The target is an acyl-CoA thioesterase from Streptomyces, a member of the enzyme class that hydrolyses thioesters of coenzyme A.

Target sequence: MARYTFHCPLRWSDSDTNQHINNVAFARYLEEARVHLQYDMTRALADRAPKDTAYIVARQEIAFRRPLLYRPEPVTIETWVTKIAGASLVLAYEIKDGEDVYATASSTLVSFNTVQQRPARLSDAERDYLTPLLEA

Its site consists mainly of β-strands and adjoining loops, with hydrophobic side chains lying among charged ones. The binder is an antibody Fv.

Starting design: VH: EVQLVESGGGLIQPGGSLRLSCAASGLTLSIYYMSWVRQAPGKGLEWVSVILLDGSTYYADSVKGRFTISRDNSKNTLYLQMNSLRAEDTAVYYCARGFFMIDSWGQGTLVTVSS VL: DIQMTQSPSSLSASVGDRVTITCQASQDINSMRNWYQQKPGKAPKLLIYDELILQTGVPSRFSGSGSGTDFTFTISSLQPEDIATYYCQQFYARPITFGQGTRLEIK

Backbone model:
């Protein structure tokens, strides 16, 4: 099974007074990772990509494993799928340098139609793209 | 461990006001949809209000204009300001994480509106 | 608002029985529903979300099925700790709405 890899730049302004990346900044880094995944999926699906659709974070859990210090080099974020449901999916994440894991996370995303302003079911095309990222 | 602890419930006369608080631990409120859900004694569940990630708020029609949901990120606390209370607002009020699917609930705080 | 109507309103069953609770939506909700358990004196607990998905830590004896407007919640082999009131909930349209509940007791 494959994991989606994103190299996430850090920002010095994300540091707290102890030079540690602020816990709230981790949520923004996860958002960057999933937005990049969504753009890659949309490009790959082309004409099959759903229209007027956003993924909304319905719930998220972040476990902080060790402090991440600011540095100019990006941190690696691996993202994969743990569940594909009717209108929702669950992403899992590791924020890491090699074997050094700074945080693990899970996000439940609801597919949402931005014109109708209600949840929408995941299309067959989306399922086809996401299935290779699925790990049990 | 995620914990949501409500407070501020009590007995109040019709037309009165109360402010409910929900202190969160084990999670950062500002990165979740947060809801208030109520349950009248012996009755089912009724969604009351949600605050979204961007701070947008939505309300059930039965409370719109009278109730205001808000949060204080520095205190990691969710609030429900309840004005112009009516007897039908009598319920246990739960602080809850989520909106589409609600996966964490507080123990609830009882609000009784009675003359 | 979308009404969710549960049947039966209460039932009694023996340990080991298969228990079935139904929920009917007032309109097609595109299968967008959840199931909650509320034990006496406790807050509700999410059991099944988005049609079929068991919440983490929920035993496999719980399941959901159905489509259109008619949905079923099943406990394949009732256990003593399953005494509770069960609620269905739709998330297809705002406001989200719950069923009136089904109270389950052990004989």
């Amino acid at each position: 099974m494959a994991r989606y890899t994103f190299h996430c730049p850090l920002r010095w302004s994300d540091s707290d007074t102890n030079q540690h990346i602020n816990n709230v900044a981790f949520a923004r880094y996860l958002e960057e990772a999933r937005v990049h995944l969504q753009y890659d999926m949309t490009r790959a699906l082309a004409d099959r990509a759903p229209k007027d659709t956003a993924y909304i974070v319905a719930r998220q859990e972040i476990a902080f494993r060790r402090p991440l210090l600011y540095r100019p080099e990006p941190v690696t974020i691996e993202t994969w799928v743990t569940k594909i449901a009717g209108a929702s999916l669950v992403l899992a994440y590791e924020i890491k340098d090699g074997e050094d894991v700074y945080a693990t996370a899970s996000s439940t995303l609801v597919s949402f139609n931005t014109v109708q302003q209600r949840p929408a079911r995941l299309s067959d095309a989306e399922r086809d793209y996401l299935t290779p990222l699925l790990e049990a | 461990e995620v914990q949501l602890v409500e407070s501020g419930g009590g007995l109040i006369q019709p037309g009165g006001s109360l402010r409910l608080s929900c202190a969160a631990s084990g999670l950062t409120l500002s990165i979740y949809y947060m809801s208030w859900v109520r349950q009248a004694p012996g009755k089912g569940l009724e969604w009351v209000s949600v605050i979204l990630l961007d701070g947008s708020t939505y309300y059930a029609d039965s409370v719109k204009g009278r109730f205001t949901i808000s949060r204080d990120n520095s205190k990691n606390t969710l609030y429900l300001q309840m004005n112009s209370l009516r007897a039908e607002d009598t319920a246990v009020y739960y602080c809850a994480r989520g909106f589409f699917m609600i996966d964490s609930w507080g123990q609830g705080t009882l609000v009784t509106v009675s003359s | 608002d979308i009404q969710m109507t549960q049947s039966p309103s209460s039932l009694s069953a023996s340990v080991g029985d298969r228990v079935t609770i139904t929920c009917q939506a007032s309109q097609d909700i595109n299968s967008m529903r959840n199931w909650y358990q509320q034990k006496p004196g406790k807050a509700p607990k999410l059991l099944i979300y988005d049609e079929l998905i068991l919440q983490t830590g929920v035993p496999s004896r719980f399941s959901g099925s159905g489509s259109g407007t008619d949905f079923t919640f099943t406990i394949s082999s009732l256990q003593p700790e399953d005494i509770a009131t069960y609620y269905c909930q739709q998330f297809y349209a705002r406001p989200i709405t719950f069923g009136q509940g089904t109270r389950l007791e052990i004989k």

Heavy- and light-chain residues carry the prefixes H: and L:, and target residues have none. Numbering is sequential along each chain and follows no antibody scheme. All structures and outcomes here are model predictions, untested by experiment. Each variant is built on and compared with the template, the best design so far.

The first variant is H:F100W + L:I53L. H:F100, in CDR-H3, rests on V110, F112 and P119, while L:I53, in CDR-L2, lies against K83 and A85. Predicted affinity decreases sharply, and the template stays. The complex cannot be modelled reliably, so no new contacts can be read. Tryptophan may be too large for the hydrophobic patch, although the two substitutions are not separated.

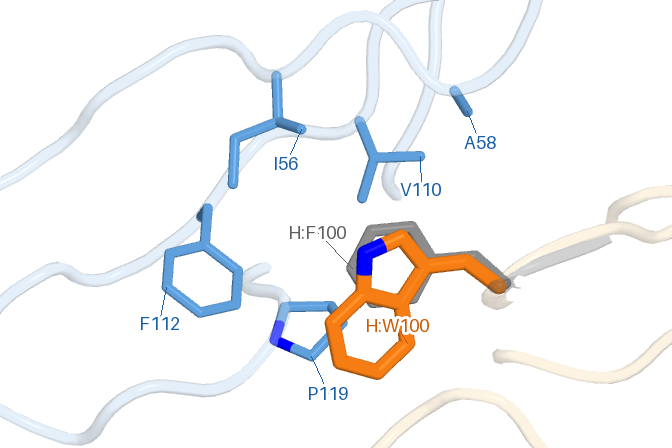
H:F100W, laid onto the template's pose, near I56, A58, V110, F112 and P119, with the old side chain gray, the new one orange and target residues blue. These views use one predicted model apiece and draw its polar contacts as dashes; some don't hold up in repeat predictions, and the text doesn't count them.

In H:Y32F + L:F91I, the CDR-H1 tyrosine being replaced contacts R59 and Q60 and hydrogen-bonds to the Q60 backbone. The CDR-L3 phenylalanine lies on P119. This variant is predicted to bind far worse and is dropped. Its placement is also uncertain. Losing either the hydroxyl or the ring against proline could be responsible.

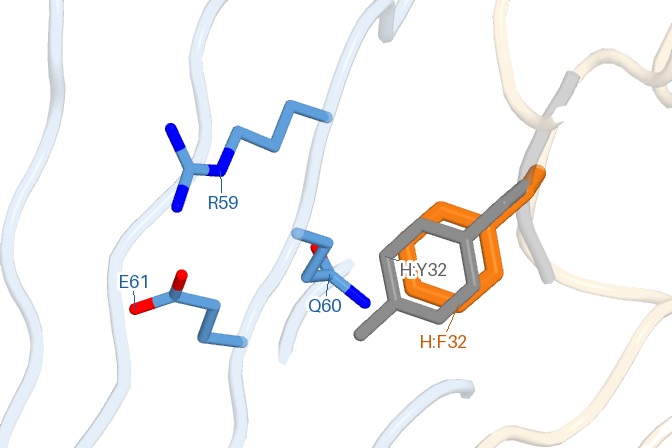
H:Y32F beside R59, Q60 and E61.

L:N30D + L:S31T alters CDR-L1, where L:N30 touches R121 and hydrogen-bonds to it through its own backbone, and L:S31 only grazes it. Predicted affinity increases, making this the template. L:D30 forms a salt bridge with R121, and L:T31 meets G86. The new charge pair is a plausible source of the gain, even though L:E51 gives up its bridge to the same arginine.

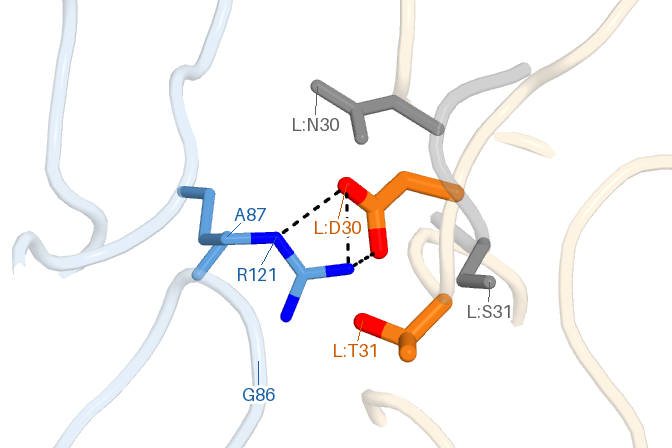
L:N30D and L:S31T with G86, A87 and R121.

H:L52W + L:A93E replaces residues in CDR-H2 and CDR-L3 that have no lasting contact with the target. The variant is predicted to bind better, and both substitutions are carried forward. H:W52 reaches I56, and L:E93 forms a salt bridge with R118. Either could help, since each supplies a complementary partner: a large ring for a hydrophobic side chain, and an acid for an arginine.

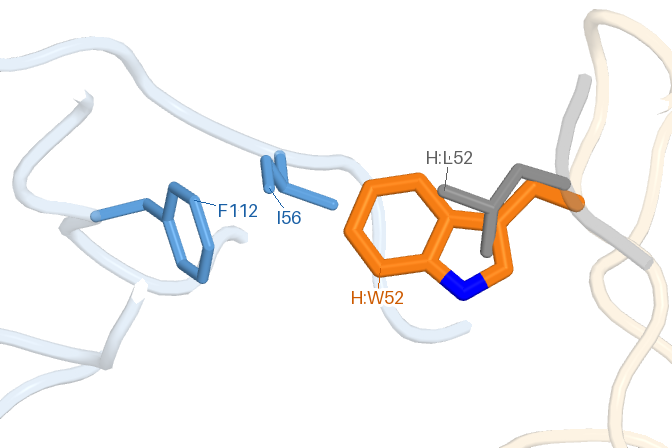
H:L52W near I56 and F112.

Next comes H:Y33F + H:S56T + L:M32F + L:Q55E. H:Y33 in CDR-H1 lies on I56, and H:S56 in CDR-H2 has no regular partner. L:M32 in CDR-L1 covers A87, P119 and A120, and L:Q55 in CDR-L2 now just brushes R59. Predicted affinity increases, and all four enter the template. H:F33 adds contact with A58, L:F32 extends to G86 and R121, and L:E55 forms a salt bridge with R59, while H:T56 stays clear of the target. Broader packing and the charge pair probably outweigh the loss of contacts such as H:I31 with A27, but their shares are unknown.

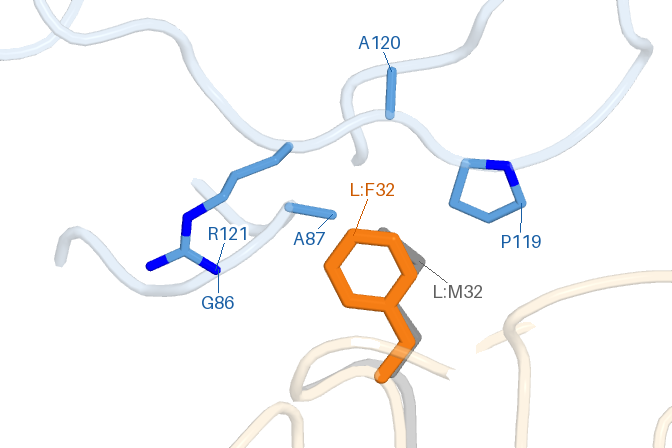
L:M32F among G86, A87, P119, A120 and R121.

H:F33L + H:W52I + L:I53P + L:E93W replaces the rings on I56 and A58 (H:F33) and on I56 and F112 (H:W52), the isoleucine on K83 and A85, and the acid paired with R118. The result is predicted to bind worse and is set aside. H:L33 only skims I56 and V57, and H:I52 loses steady contact. L:P53 keeps its neighbours, while L:W93 touches R118 but cannot pair with its charge. Thinner packing and the missing salt bridge are both reasonable explanations.

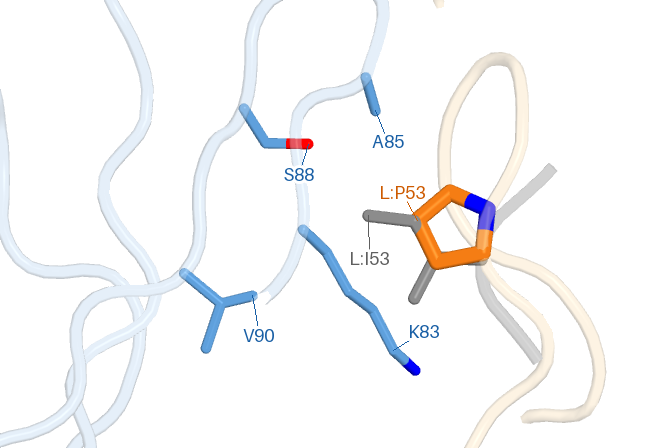
L:I53P beside K83, A85, S88 and V90.

H:F33Y + L:F91I restores the original tyrosine over I56 and A58 and again replaces the ring on P119. There is a large decrease in predicted affinity, so the template is retained. H:Y33 keeps both contacts, whereas L:I91 hardly reaches P119. Both variants containing L:F91I fare badly, which suggests that the proline needs a flat aromatic face, though a cost from the hydroxyl is not excluded.

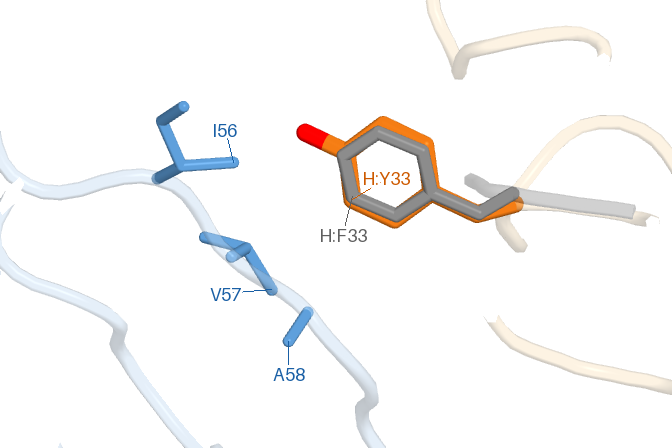
H:F33Y with I56, V57 and A58.

In H:F33L + L:I53Y, the outgoing residues touch I56 and A58, and K83 and A85, respectively. Predicted affinity decreases, and neither substitution is kept. H:L33 holds A58 but loses I56. L:Y53 adds contact with I84 and a hydrogen bond to its backbone, yet the framework residue L:Y49 loses its hydrogen bond to R59, and L:D50 no longer packs against S88. The larger ring may gain its contacts at its neighbours' expense.

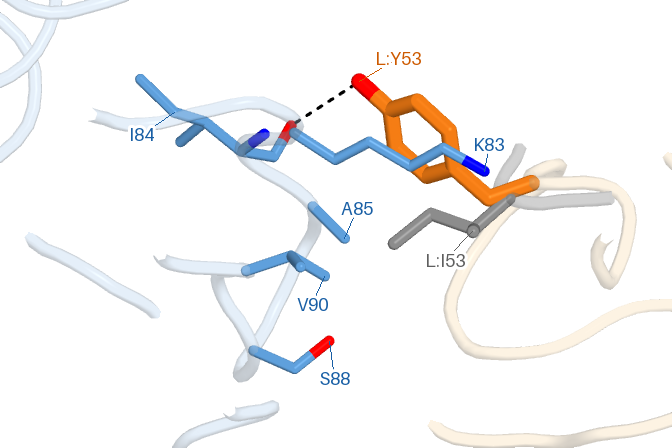
L:I53Y alongside K83, I84, A85, S88 and V90.

H:Y32N + H:W52F shrinks the tyrosine, which now lies on V57, and the tryptophan on I56 and F112. Predicted affinity is essentially unchanged, and the template stands. H:N32 hydrogen-bonds to the Q60 backbone, while H:F52 has no persistent contact. Either the new bond offsets the lost packing, or these two large rings contribute little.

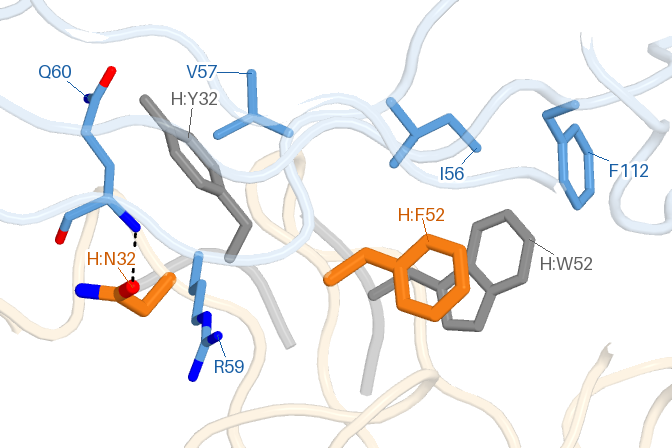
H:Y32N and H:W52F with I56, V57, R59, Q60 and F112.

H:D103S + L:I96H changes a CDR-H3 aspartate that forms a salt bridge with R59 but also sits close to E61, together with a CDR-L3 residue lacking steady target contact. This variant is predicted to bind better and becomes the template. H:S103 still touches R59, and L:H96 gains no partner. Removing the repulsion from E61 may be worth more than the salt bridge, especially with L:E55 available to R59. An indirect effect of the histidine is also possible.

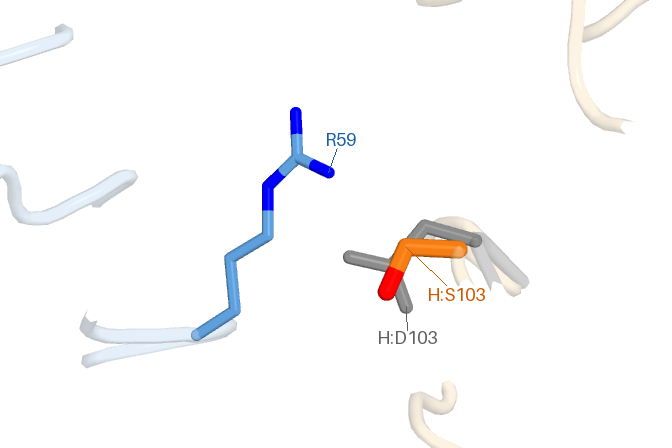
H:D103S next to R59.

In H:Y58K + L:R33I, the CDR-H2 tyrosine hydrogen-bonds to Q117, and the CDR-L1 arginine has no stable target contact. Predicted affinity increases, and the pair is adopted. Neither new residue engages the target consistently, and H:W52 loses its contact with I56. The contacts do not explain this gain.

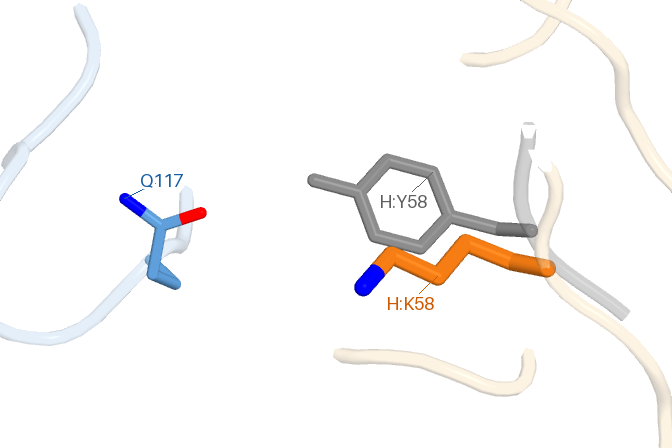
H:Y58K near Q117.

H:Y32F + L:I53F places phenylalanine where tyrosine touches V57 and R59 and where isoleucine touches K83 and A85. It is predicted to bind worse, leaving the template in place. H:F32 contacts V57 and Q60, and L:F53 adds I84. As with L:I53Y, the L:Y49 bond to R59 and the L:D50 packing on S88 disappear. The repetition suggests that a ring here disturbs its surroundings, although the lost hydroxyl of H:Y32 may matter too.

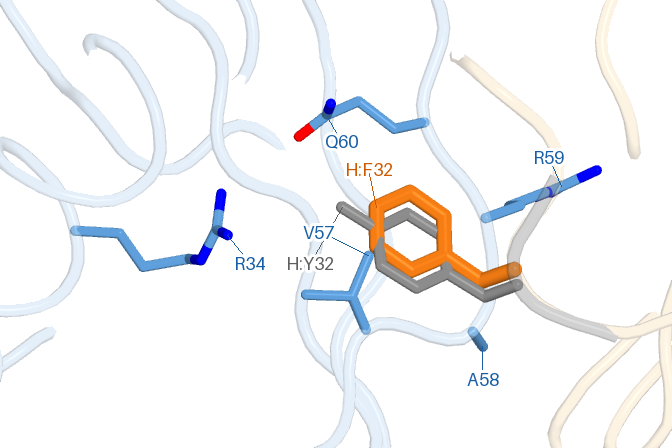
H:Y32F with R34, V57, A58, R59 and Q60.

H:F33V + L:R94Q replaces the ring on I56 and A58 and a CDR-L3 arginine in marginal contact with Q117. Predicted affinity decreases greatly, and the variant is discarded. L:Q94 is just as marginal, while H:V33 only grazes V57 and A58. H:Y32 also leaves V57, and H:R97 loses a hydrogen bond to the Q60 backbone. Valine is probably too short to fill the space and support the nearby contacts.

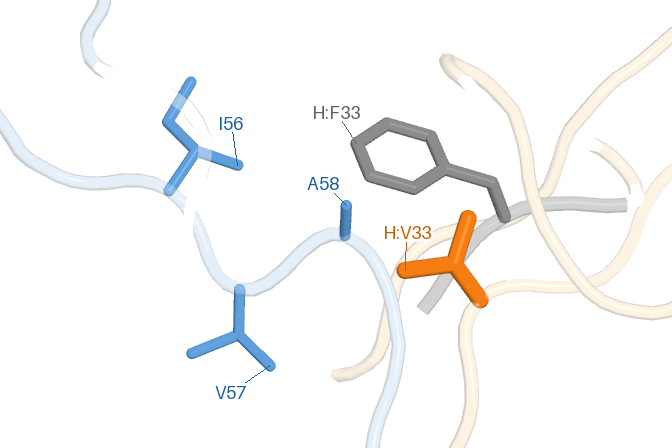
H:F33V beside I56, V57 and A58.

H:F33M + H:F100H + H:M101F + L:I53L spans much of the nonpolar interface. H:F33 covers I56 and A58, and H:F100 covers I56, V110, F112 and P119. Its CDR-H3 neighbour H:M101 touches A58 and T108, and L:I53 touches K83 and A85. The variant is predicted to bind much worse, and the template holds. H:M33 makes only glancing contacts, and H:H100 retains just V110. By contrast, H:F101 adds V110 and L:L53 keeps its partners. The likely cost is the loss of the two phenylalanines, with the smaller, more polar histidine a poor match for the patch.

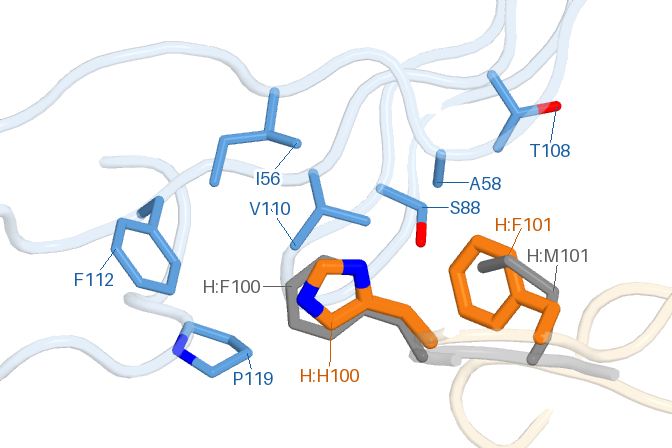
H:F100H and H:M101F among I56, A58, S88, T108, V110, F112 and P119.

H:M101L + H:I102L alters the methionine on A58 and T108 and the adjacent isoleucine, which has no steady target contact. Predicted affinity stays about the same, and the template is kept. H:L101 lightly touches A58, R59 and T108, and H:L102 remains unengaged. Close packing at H:101 thus appears relatively unimportant.

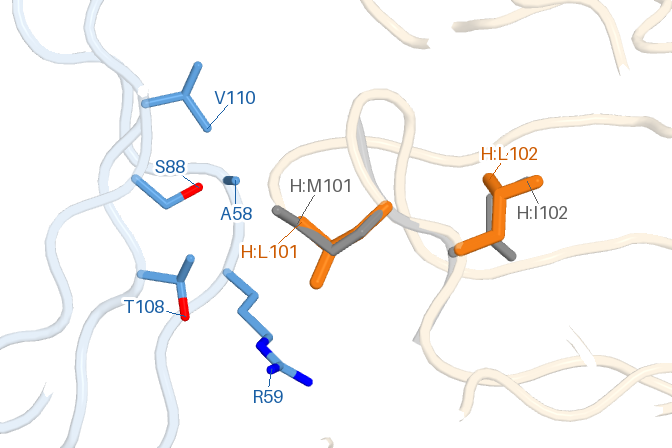
H:M101L and H:I102L near A58, R59, S88, T108 and V110.

The best design overall is the template established by H:Y58K + L:R33I. It also carries H:Y33F + H:L52W + H:S56T + H:D103S and L:N30D + L:S31T + L:M32F + L:Q55E + L:A93E + L:I96H. It is predicted to bind far better than the starting design, with a confidently modelled interface.

Final design: VH: EVQLVESGGGLIQPGGSLRLSCAASGLTLSIYFMSWVRQAPGKGLEWVSVIWLDGTTKYADSVKGRFTISRDNSKNTLYLQMNSLRAEDTAVYYCARGFFMISSWGQGTLVTVSS VL: DIQMTQSPSSLSASVGDRVTITCQASQDIDTFINWYQQKPGKAPKLLIYDELILETGVPSRFSGSGSGTDFTFTISSLQPEDIATYYCQQFYERPHTFGQGTRLEIK

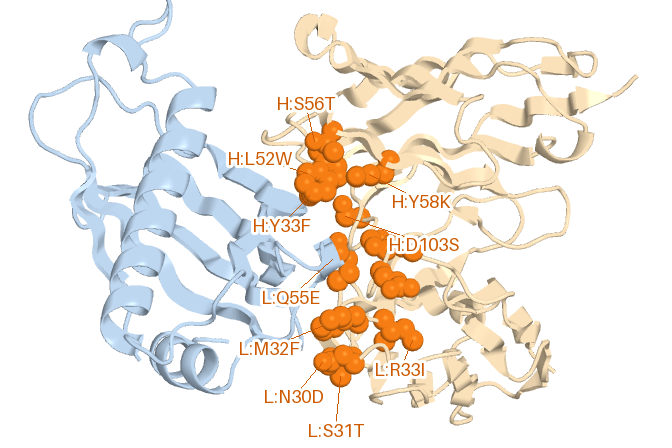
The final complex, with the target pale blue, the binder pale orange and side chains that differ from the start as orange spheres.

For this target, the predictions favor aromatic rings on the hydrophobic surface and acids facing the arginines, with the caution that every substitution was made alongside others. Phenylalanine suits H:33 over I56 and A58, H:100 over I56, V110, F112 and P119, L:91 on P119, and L:32 across G86, A87 and P119 to R121. The favored charge pairs are L:D30 with R121, L:E55 with R59 and L:E93 with R118. Near E61, the predictions prefer neutral serine at H:103, and H:R97 supplies the opposite charge. L:D50, never varied, hydrogen-bonds to the backbone from G86 to S88, with the compact L:I53 nearby on K83 and A85.

The predictions argue against non-aromatic residues at H:33 or L:91, tryptophan or histidine at H:100, rings at L:53, and an acid close to E61, even one that also pairs with R59.